The starting design was a 71-residue minibinder that laid two helices across strands and loops of a clan AA aspartic protease from Archaeoglobales. The target sequence may represent one domain of that protein.

Target: MKFFPLVEFPCLGIKVENAFTGKRYPESGEVVAIIDTGYEGFLMLPEDIFTQLEFSKLSMSERTLLMPDGRILKTKGTYGFVIVNDYRVDGFIETSEIGEVILGLEFLSNFRITFDFCLKRLEIDTC

Starting design: NPPISPGTRARLEAERDTLRALHEDYNGRSERLKADPDGDPDEAAFLNALALDTQRLFVAVVRQLYDHPPQ

Modelled complex:
């Protein structure tokens, strides 16, 4: 079980890794990812990070997402790793015109997650 | 995680190397067909699907190797 601070909105410090090359983003420290239960996927990345990790050189598939405002968002993605502290999970990592780092339901489904707003902490445990 | 035998680790490393080579072959052939004006789009899509399946297996093998480092 791991505990993380929960201040104003649900977020998590992560690293992203290309399994084929071993490249990681960020090279040191972590990037803040927004936890969004309205996003069905695993990880959304800005296109510049997706390209920097060389995911664009791997075989890719497309997905179609329905945005809350009713617009259709097309993504492209491939498989890779998200690293949270000492947890490593694999999933579909995709990019679109959205410039945010977003963790969705496919990511969250790897864990038992508790949002404790009274204690201002996020609990992450494996199922 | 329990340790794995040296024989099991060698098998996983061989699988990883094989899957890497297969992905490079399938993905490369698919991309060349997509770029060819005379390329068959159904064949390119089939090769891309094989490359994606290979990639999924590769990631799983790499994860097992990380979870069970050498003694």
């Amino acid at each position: 079980m791991k505990f993380f601070p929960l201040v104003e909105f649900p977020c998590l410090g992560i690293k992203v890794e290309n399994a084929f090359t071993g490249k990681r983003y960020p090279e040191s420290g972590e990037v803040v990812a927004i936890i969004d239960t309205g996003y069905e996927g695993f990880l959304m990345l800005p296109e510049d990070i997706f390209t920097q990790l060389e995911f664009s050189k791997l075989s890719m598939s497309e997905r179609t997402l329905l945005m809350p405002d009713g617009r259709i968002l097309k993504t492209k993605g491939t498989y890779g790793f998200v690293i949270v502290n000492d947890y490593r999970v694999d999933g579909f990592i995709e990019t679109s015109e959205i410039g945010e780092v977003i963790l969705g339901l496919e990511f969250l489904s790897n864990f038992r997650i508790t949002f404790d707003f009274c204690l201002k902490r996020l609990e992450i445990d494996t199922c | 995680n329990p340790p794995i035998s040296p024989g099991t680790r060698a098998r996983l490393e061989a699988e990883r190397d094989t899957l890497r080579a297969l992905h490079e072959d399938y993905n490369g052939r698919s991309e060349r067909l997509k770029a060819d004006p005379d390329g068959d789009p159904d064949e390119a899509a089939f090769l891309n699907a094989l490359a994606l399946d290979t990639q999924r297996l590769f990631v799983a093998v790499v994860r097992q190797l990380y979870d069970h480092p050498p003694q």

On the binder's first helix, Arg20, His23 and Asn27 hydrogen-bonded to target loop residues Phe20, Ser59 and Lys57, respectively. On the second, Leu52, Gln55, Phe58, Val59 and Val62 covered a surface that included the target's Phe20, Met60, Tyr79 and Phe81. Farther along, Arg63 formed a salt bridge with target Asp90, and Tyr66 rested on target Arg88. All structures and changes in binding came from prediction, not measurement. Each design was made from, and compared with, the best one so far, called the template.

H23Y+R56K+V62F was predicted to be strongly deleterious. In the template, His23 hydrogen-bonded to both the backbone and side chain of target Ser59, while Arg56 and Val62 lay against target Tyr79 and Phe81. The mutant could not be placed reliably on the target, so no new contacts were available to explain the loss.

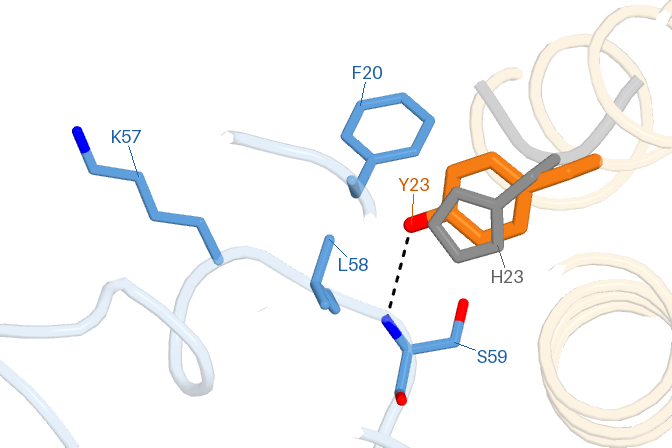
H23Y near target Phe20, Leu58 and Ser59, with the old side chain in gray, the new one in orange and target residues in blue. The close-ups each come from a single predicted structure, whose polar contacts are dashed; some don't hold up in repeat predictions, and the text doesn't count them.

With R20I+N27Q, predicted binding was reduced. Ile20 lost arginine's hydrogen bond to the target Phe20 backbone and found no lasting contact in its place. Gln27 still bonded to the target Lys57 backbone but no longer touched Ser59, and the binder's His23 lost both bonds to that serine. Looser anchoring of the first helix was a plausible cause.

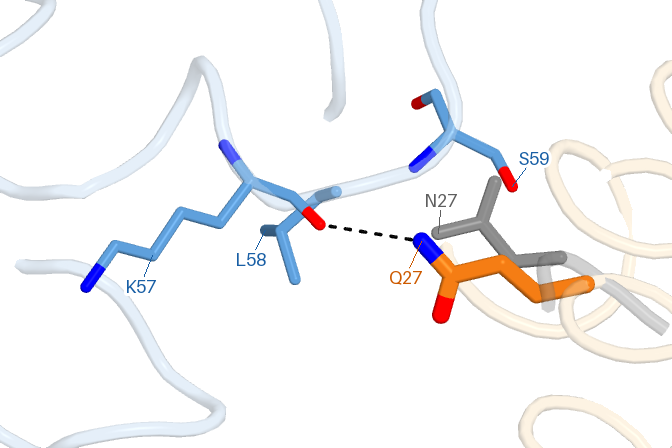
N27Q beside target Lys57, Leu58 and Ser59.

L52V+Y66N was predicted to be neutral, and the template was kept. Val52 stayed on target Ser59 and Met60, exchanged Ser61 for Tyr79, and bonded to Ser59 through its own backbone. Asn66 rested on target Arg88 as tyrosine had. Three hydrogen bonds to the target backbone disappeared elsewhere, perhaps offset by the new contacts.

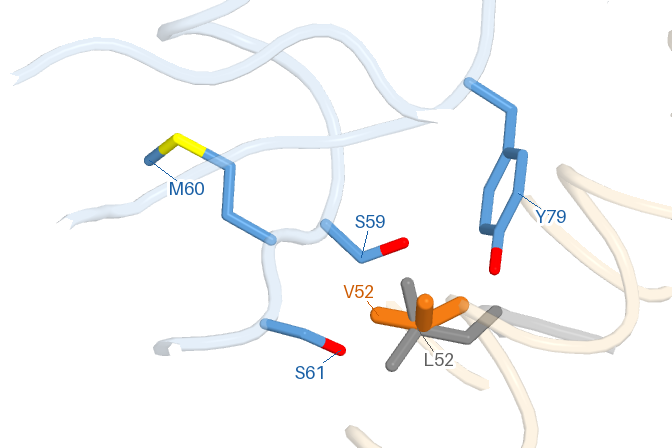
L52V with target Ser59, Met60, Ser61 and Tyr79.

N27T+Q55Y+Y66E was predicted to be highly damaging. Gln55 had hydrogen-bonded to target Ser59, Thr78 and Tyr79, whereas Tyr55 bonded to the target Phe20 backbone and reached Leu58. The binder's His23 lost its packing on those last two residues, suggesting that the bulky ring displaced it. Thr27 moved its hydrogen bond from target Lys57 to Ser59, and Glu66 remained against target Arg88.

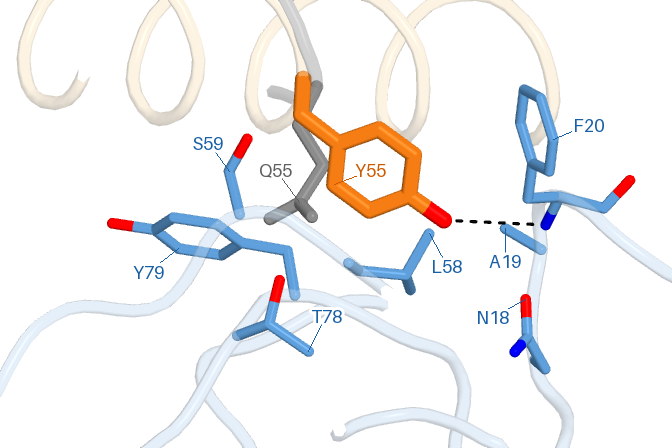
Q55Y among target Phe20, Leu58, Ser59, Thr78 and Tyr79.

Predicted binding was sharply reduced by V62F+R63K. Both original residues touched target Phe81, and Arg63 also engaged the target's Asp90 and Arg88 backbone. No dependable model of the complex emerged. Phenylalanine may have been too large, or lysine may have failed to replace arginine's several hydrogen-bond donors.

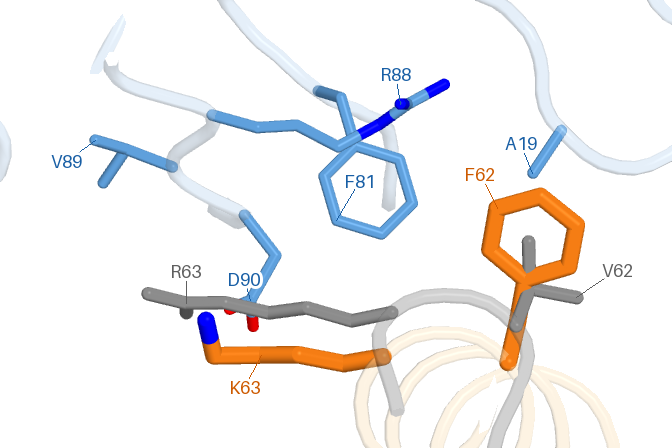
V62F+R63K near target Phe81, Arg88 and Asp90.

V59E+Y66L was predicted to be severely deleterious. Val59 had sat against target Tyr79, Phe81 and Asp90. Glu59 gained a hydrogen bond to the target Gly80 backbone, but placing a negative charge among aromatic rings and near an aspartate was probably costly. Leu66 preserved the contact with target Arg88, while three bonds to the backbone of target Lys57 and Ser59 were lost.

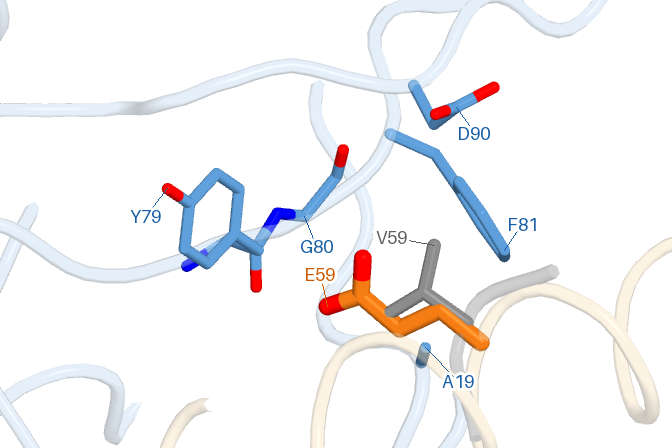
V59E with target Tyr79, Gly80, Phe81 and Asp90.

N27F+Y66I improved predicted binding and became the template. Phe27 gave up asparagine's hydrogen bond and spread across target Lys57, Leu58 and Ser59, while Ile66 took over the contact with target Arg88. Covering the loop with a broad nonpolar ring may have been worth more than one polar bond, although neither mutation was tested alone.

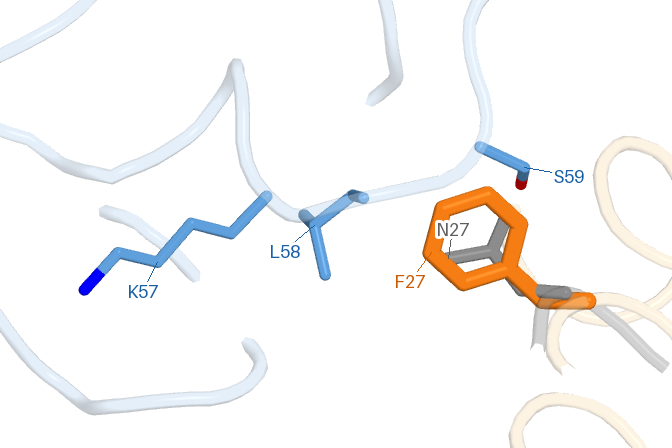
N27F alongside target Lys57, Leu58 and Ser59.

For L52Y+V59L, predicted binding was greatly reduced. Leu52 had lain along target Ser59, Met60 and Ser61, and Val59 among target Ala19, Tyr79, Phe81 and Asp90. Both replacements added bulk to the contact face of the second helix. Crowding was possible, but the modelled complex was too uncertain to show it.

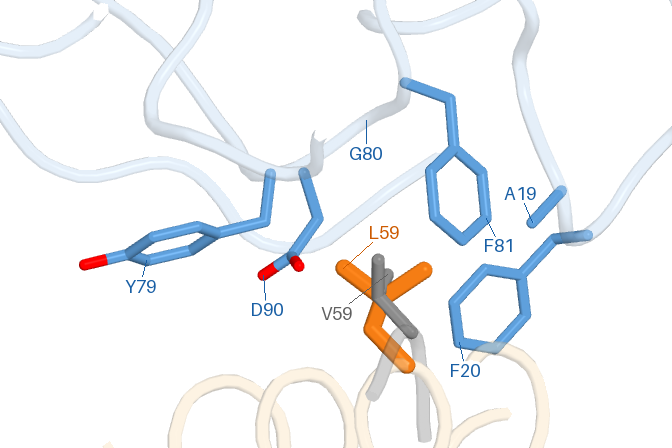
V59L among target Ala19, Tyr79, Phe81 and Asp90.

A51Q+L52I was predicted to be very damaging. Ala51 had only grazed target Ser59, whereas Gln51 pressed against it and formed a hydrogen bond. Ile52 kept leucine's partners. Meanwhile His23 lost its bond to target Ser59, and Gln55 its bond to target Tyr79, so the new glutamine may have disrupted an existing polar network.

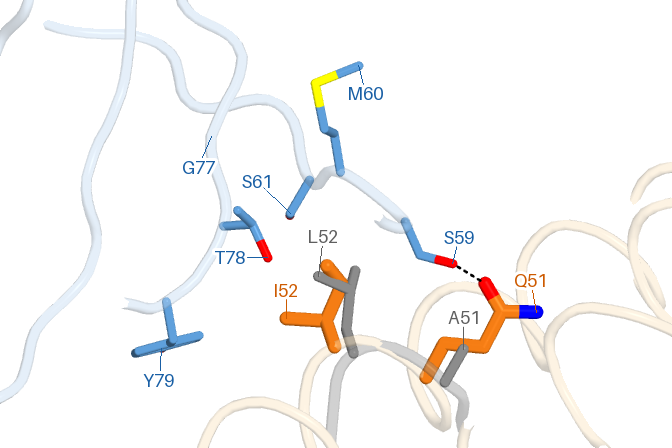
A51Q+L52I near target Ser59, Met60, Ser61 and Tyr79.

R11A+Q55A+I66R was predicted to be beneficial, and all three mutations were carried forward. Ala55 shed glutamine's three hydrogen bonds and touched only target Phe20. Buried polar groups must give up water, so those bonds may have brought little net gain. Arg66 stayed on target Arg88 and added a salt bridge to target Glu17, despite the target's positive Arg24 nearby. The binder's Asp67 also paired with Arg88. Position 11 had no persistent target contact before or after. The separate contributions remained unresolved.

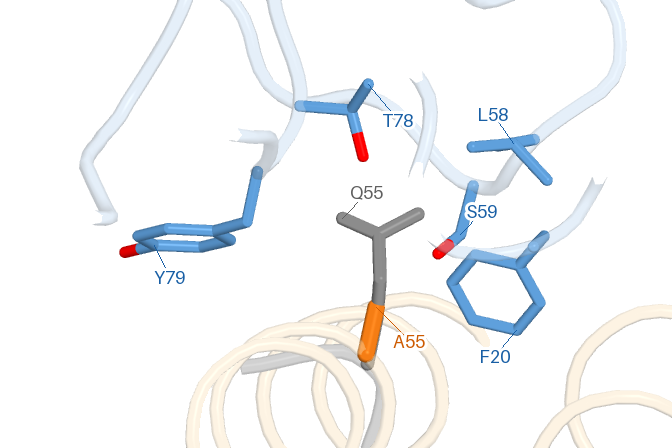
Q55A with target Phe20, Ser59, Thr78 and Tyr79.

N48S+A55R+R56W left predicted binding much reduced. Asn48 had bonded to the target Met60 backbone, and Ala55 and Arg56 had touched target Phe20 and Tyr79. The mutant had no trustworthy placement, so it could only be inferred that serine was too short or the adjacent arginine and tryptophan too bulky.

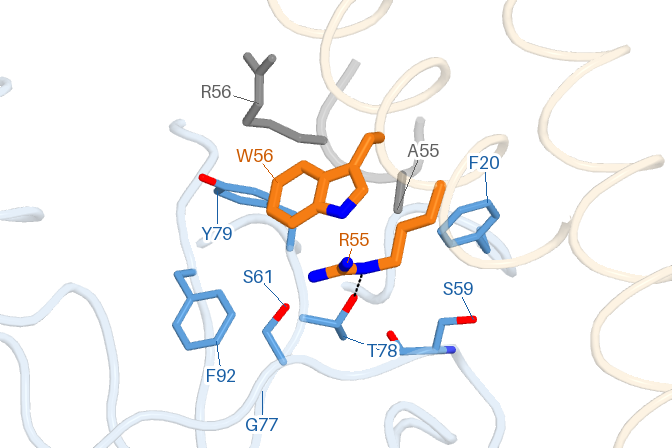
A55R+R56W near target Phe20, Thr78, Tyr79 and Phe92.

A55L+F58L was predicted to be strongly deleterious. Position 55 moved its contact from target Phe20 to target Leu58. At binder position 58, leucine still met target Phe20 but no longer reached Ala19. Although the first helix gained contacts, the pairing of a small side chain with an aromatic ring seemed to fit this loop better than two leucines.

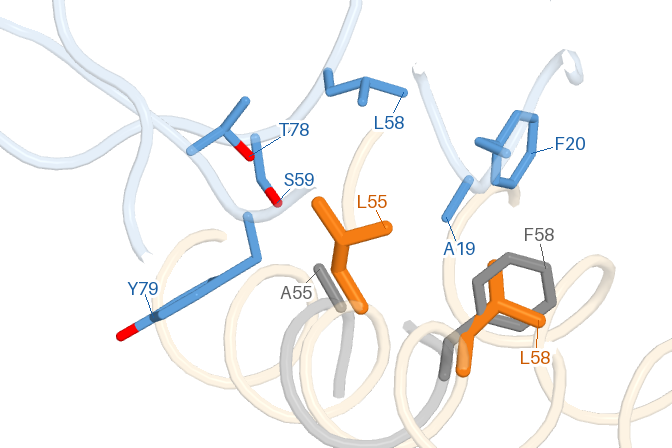
A55L+F58L beside target Ala19, Phe20 and Leu58.

A51G+H68R was predicted to be advantageous, making this design the template. Gly51, like alanine, only brushed target Ser59, and loop position 68 had no stable target contact in either form. His23 regained its bond to the target Ser59 backbone, and Leu52 traded a hydrogen bond with that serine for packing. These small shifts did not clearly explain the gain.

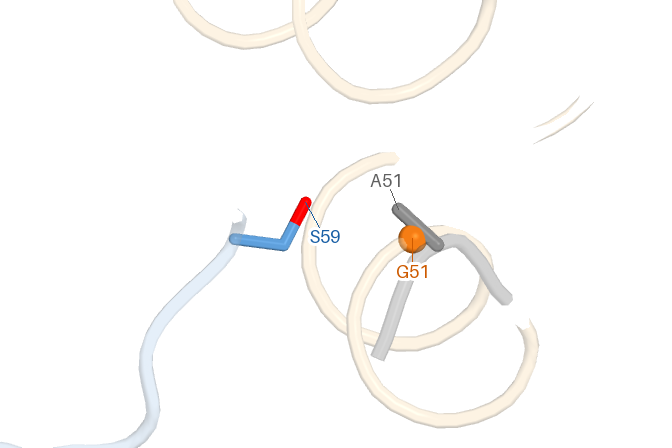
A51G next to target Ser59.

With F27Y+F58Y, predicted binding was essentially unchanged, and the template stood. Tyr27 held target Lys57 and Leu58 but left Ser59, while Tyr58 kept target Ala19 and Phe20. Neither added hydroxyl formed a hydrogen bond to the target, suggesting that the rings did the work.

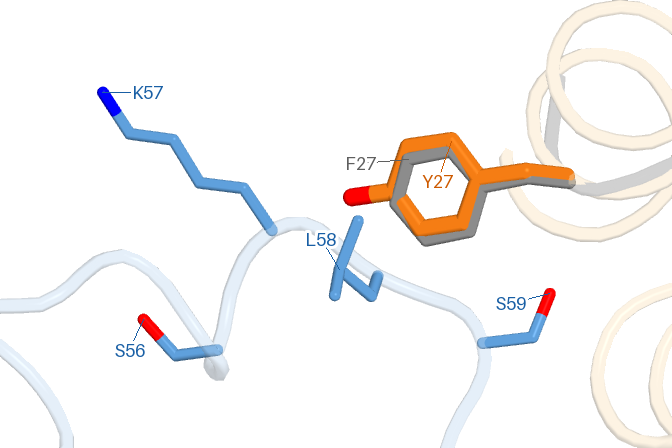
F27Y with target Lys57, Leu58 and Ser59.

H23Y+F58M was predicted to be severely damaging. Tyr23 lay on target Phe20 and Leu58 as histidine had, but made neither hydrogen bond to target Ser59. Met58 retained target Phe20 and lost Ala19, just as leucine had at this position. Either the missing bonds or the missing ring at 58 could have been responsible.

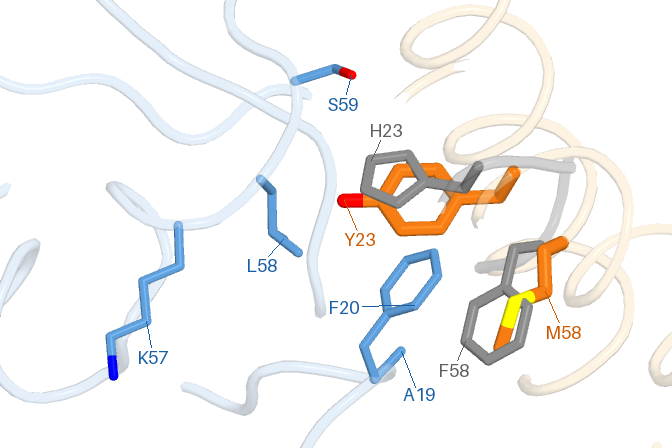
H23Y+F58M near target Ala19, Phe20, Leu58 and Ser59.

A55L+R66E reduced predicted binding. Leu55 again left target Phe20 for Leu58. The charge reversal at 66 replaced the salt bridge to target Glu17 with one to Arg88 and removed the positive charge near the target's arginines. That seemingly reasonable exchange, together with the earlier A55L design, cast suspicion on the leucine without isolating it.

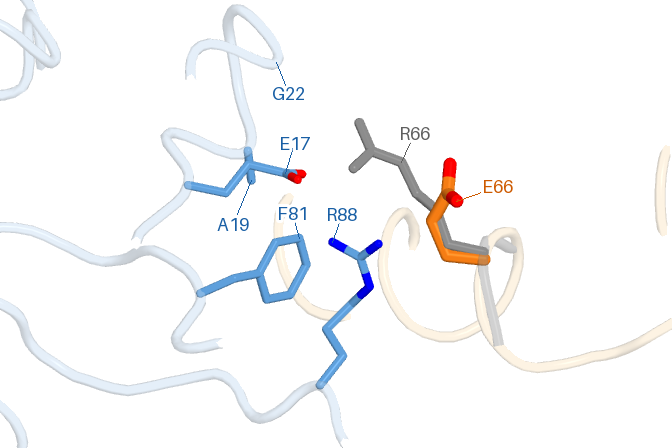
R66E with target Glu17, Phe81 and Arg88.

R20Y+V59R was predicted to be deleterious. Tyr20 leaned on target Phe20 instead of bonding to its backbone. Arg59 kept most of valine's partners and formed a salt bridge with target Asp90, but lost Gly80. The binder's Leu52 and Arg56 both came off target Tyr79, so accommodating the long side chain may have cost more than the bridge returned.

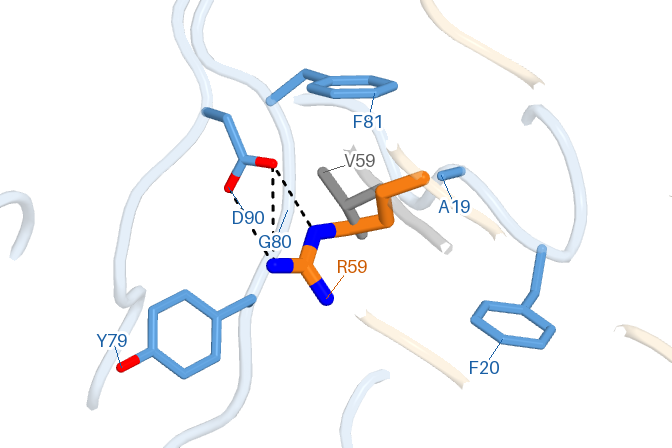
V59R among target Tyr79, Gly80, Phe81 and Asp90.

Predicted binding was greatly reduced with H23F+V59I. Phe23 preserved the packing on target Phe20 and Leu58, but its ring could not hydrogen-bond to target Ser59. Ile59, one carbon larger than valine, lost only target Gly80. The resemblance to Tyr23 pointed to histidine's bonds, though extra bulk at 59 may have contributed.

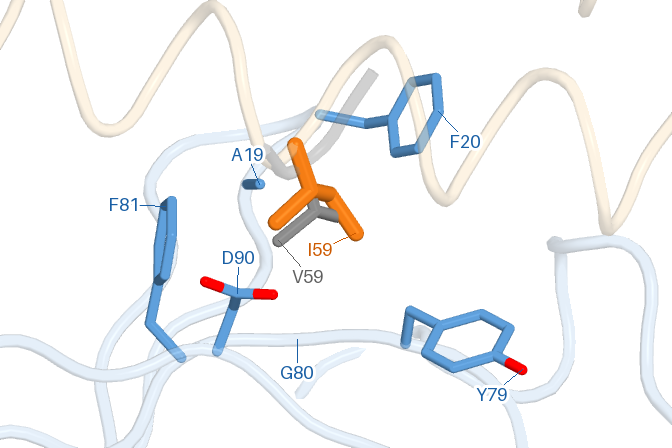
V59I near target Ala19, Tyr79, Gly80 and Phe81.

The best design overall carried R11A+N27F+A51G+Q55A+Y66R+H68R. Its predicted binding was much improved over the start, and its interface was modelled with confidence.

Final design: NPPISPGTRAALEAERDTLRALHEDYFGRSERLKADPDGDPDEAAFLNALGLDTARLFVAVVRQLRDRPPQ

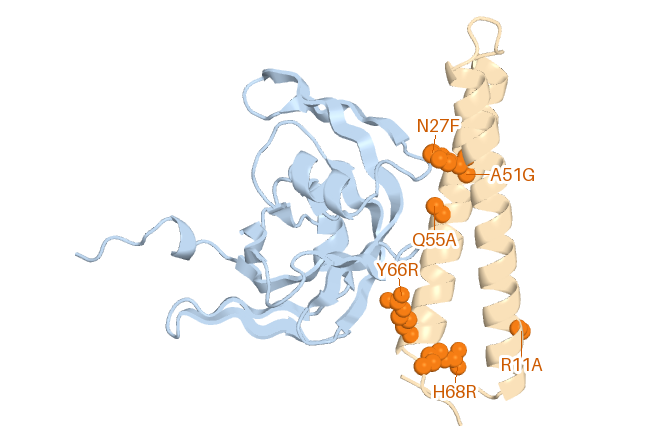
The final complex, with the target in pale blue, the binder in pale orange and side chains that differ from the start as orange spheres.

On the binder's first helix, the predictions favored histidine at 23 to bond with target Ser59, arginine at 20 to reach the target Phe20 backbone, and an aromatic ring at 27 over target Lys57 and Leu58. On the second, they favored small residues at 51 and 55, leucine or valine at 52, an aromatic ring at 58 against target Ala19 and Phe20, and compact valines at 59 and 62 against target Phe81. Binder Arg63, Arg66 and Asp67 completed the interface by pairing with target Asp90, Glu17 and Arg88, respectively.

Because mutations always came in groups, these preferences were inferences. The predictions argued against tyrosine or phenylalanine at 23, removing the ring at 58, introducing charge at 59, and adding bulk at 51, 55, 59 or 62, even when the larger residue brought a new hydrogen bond or salt bridge.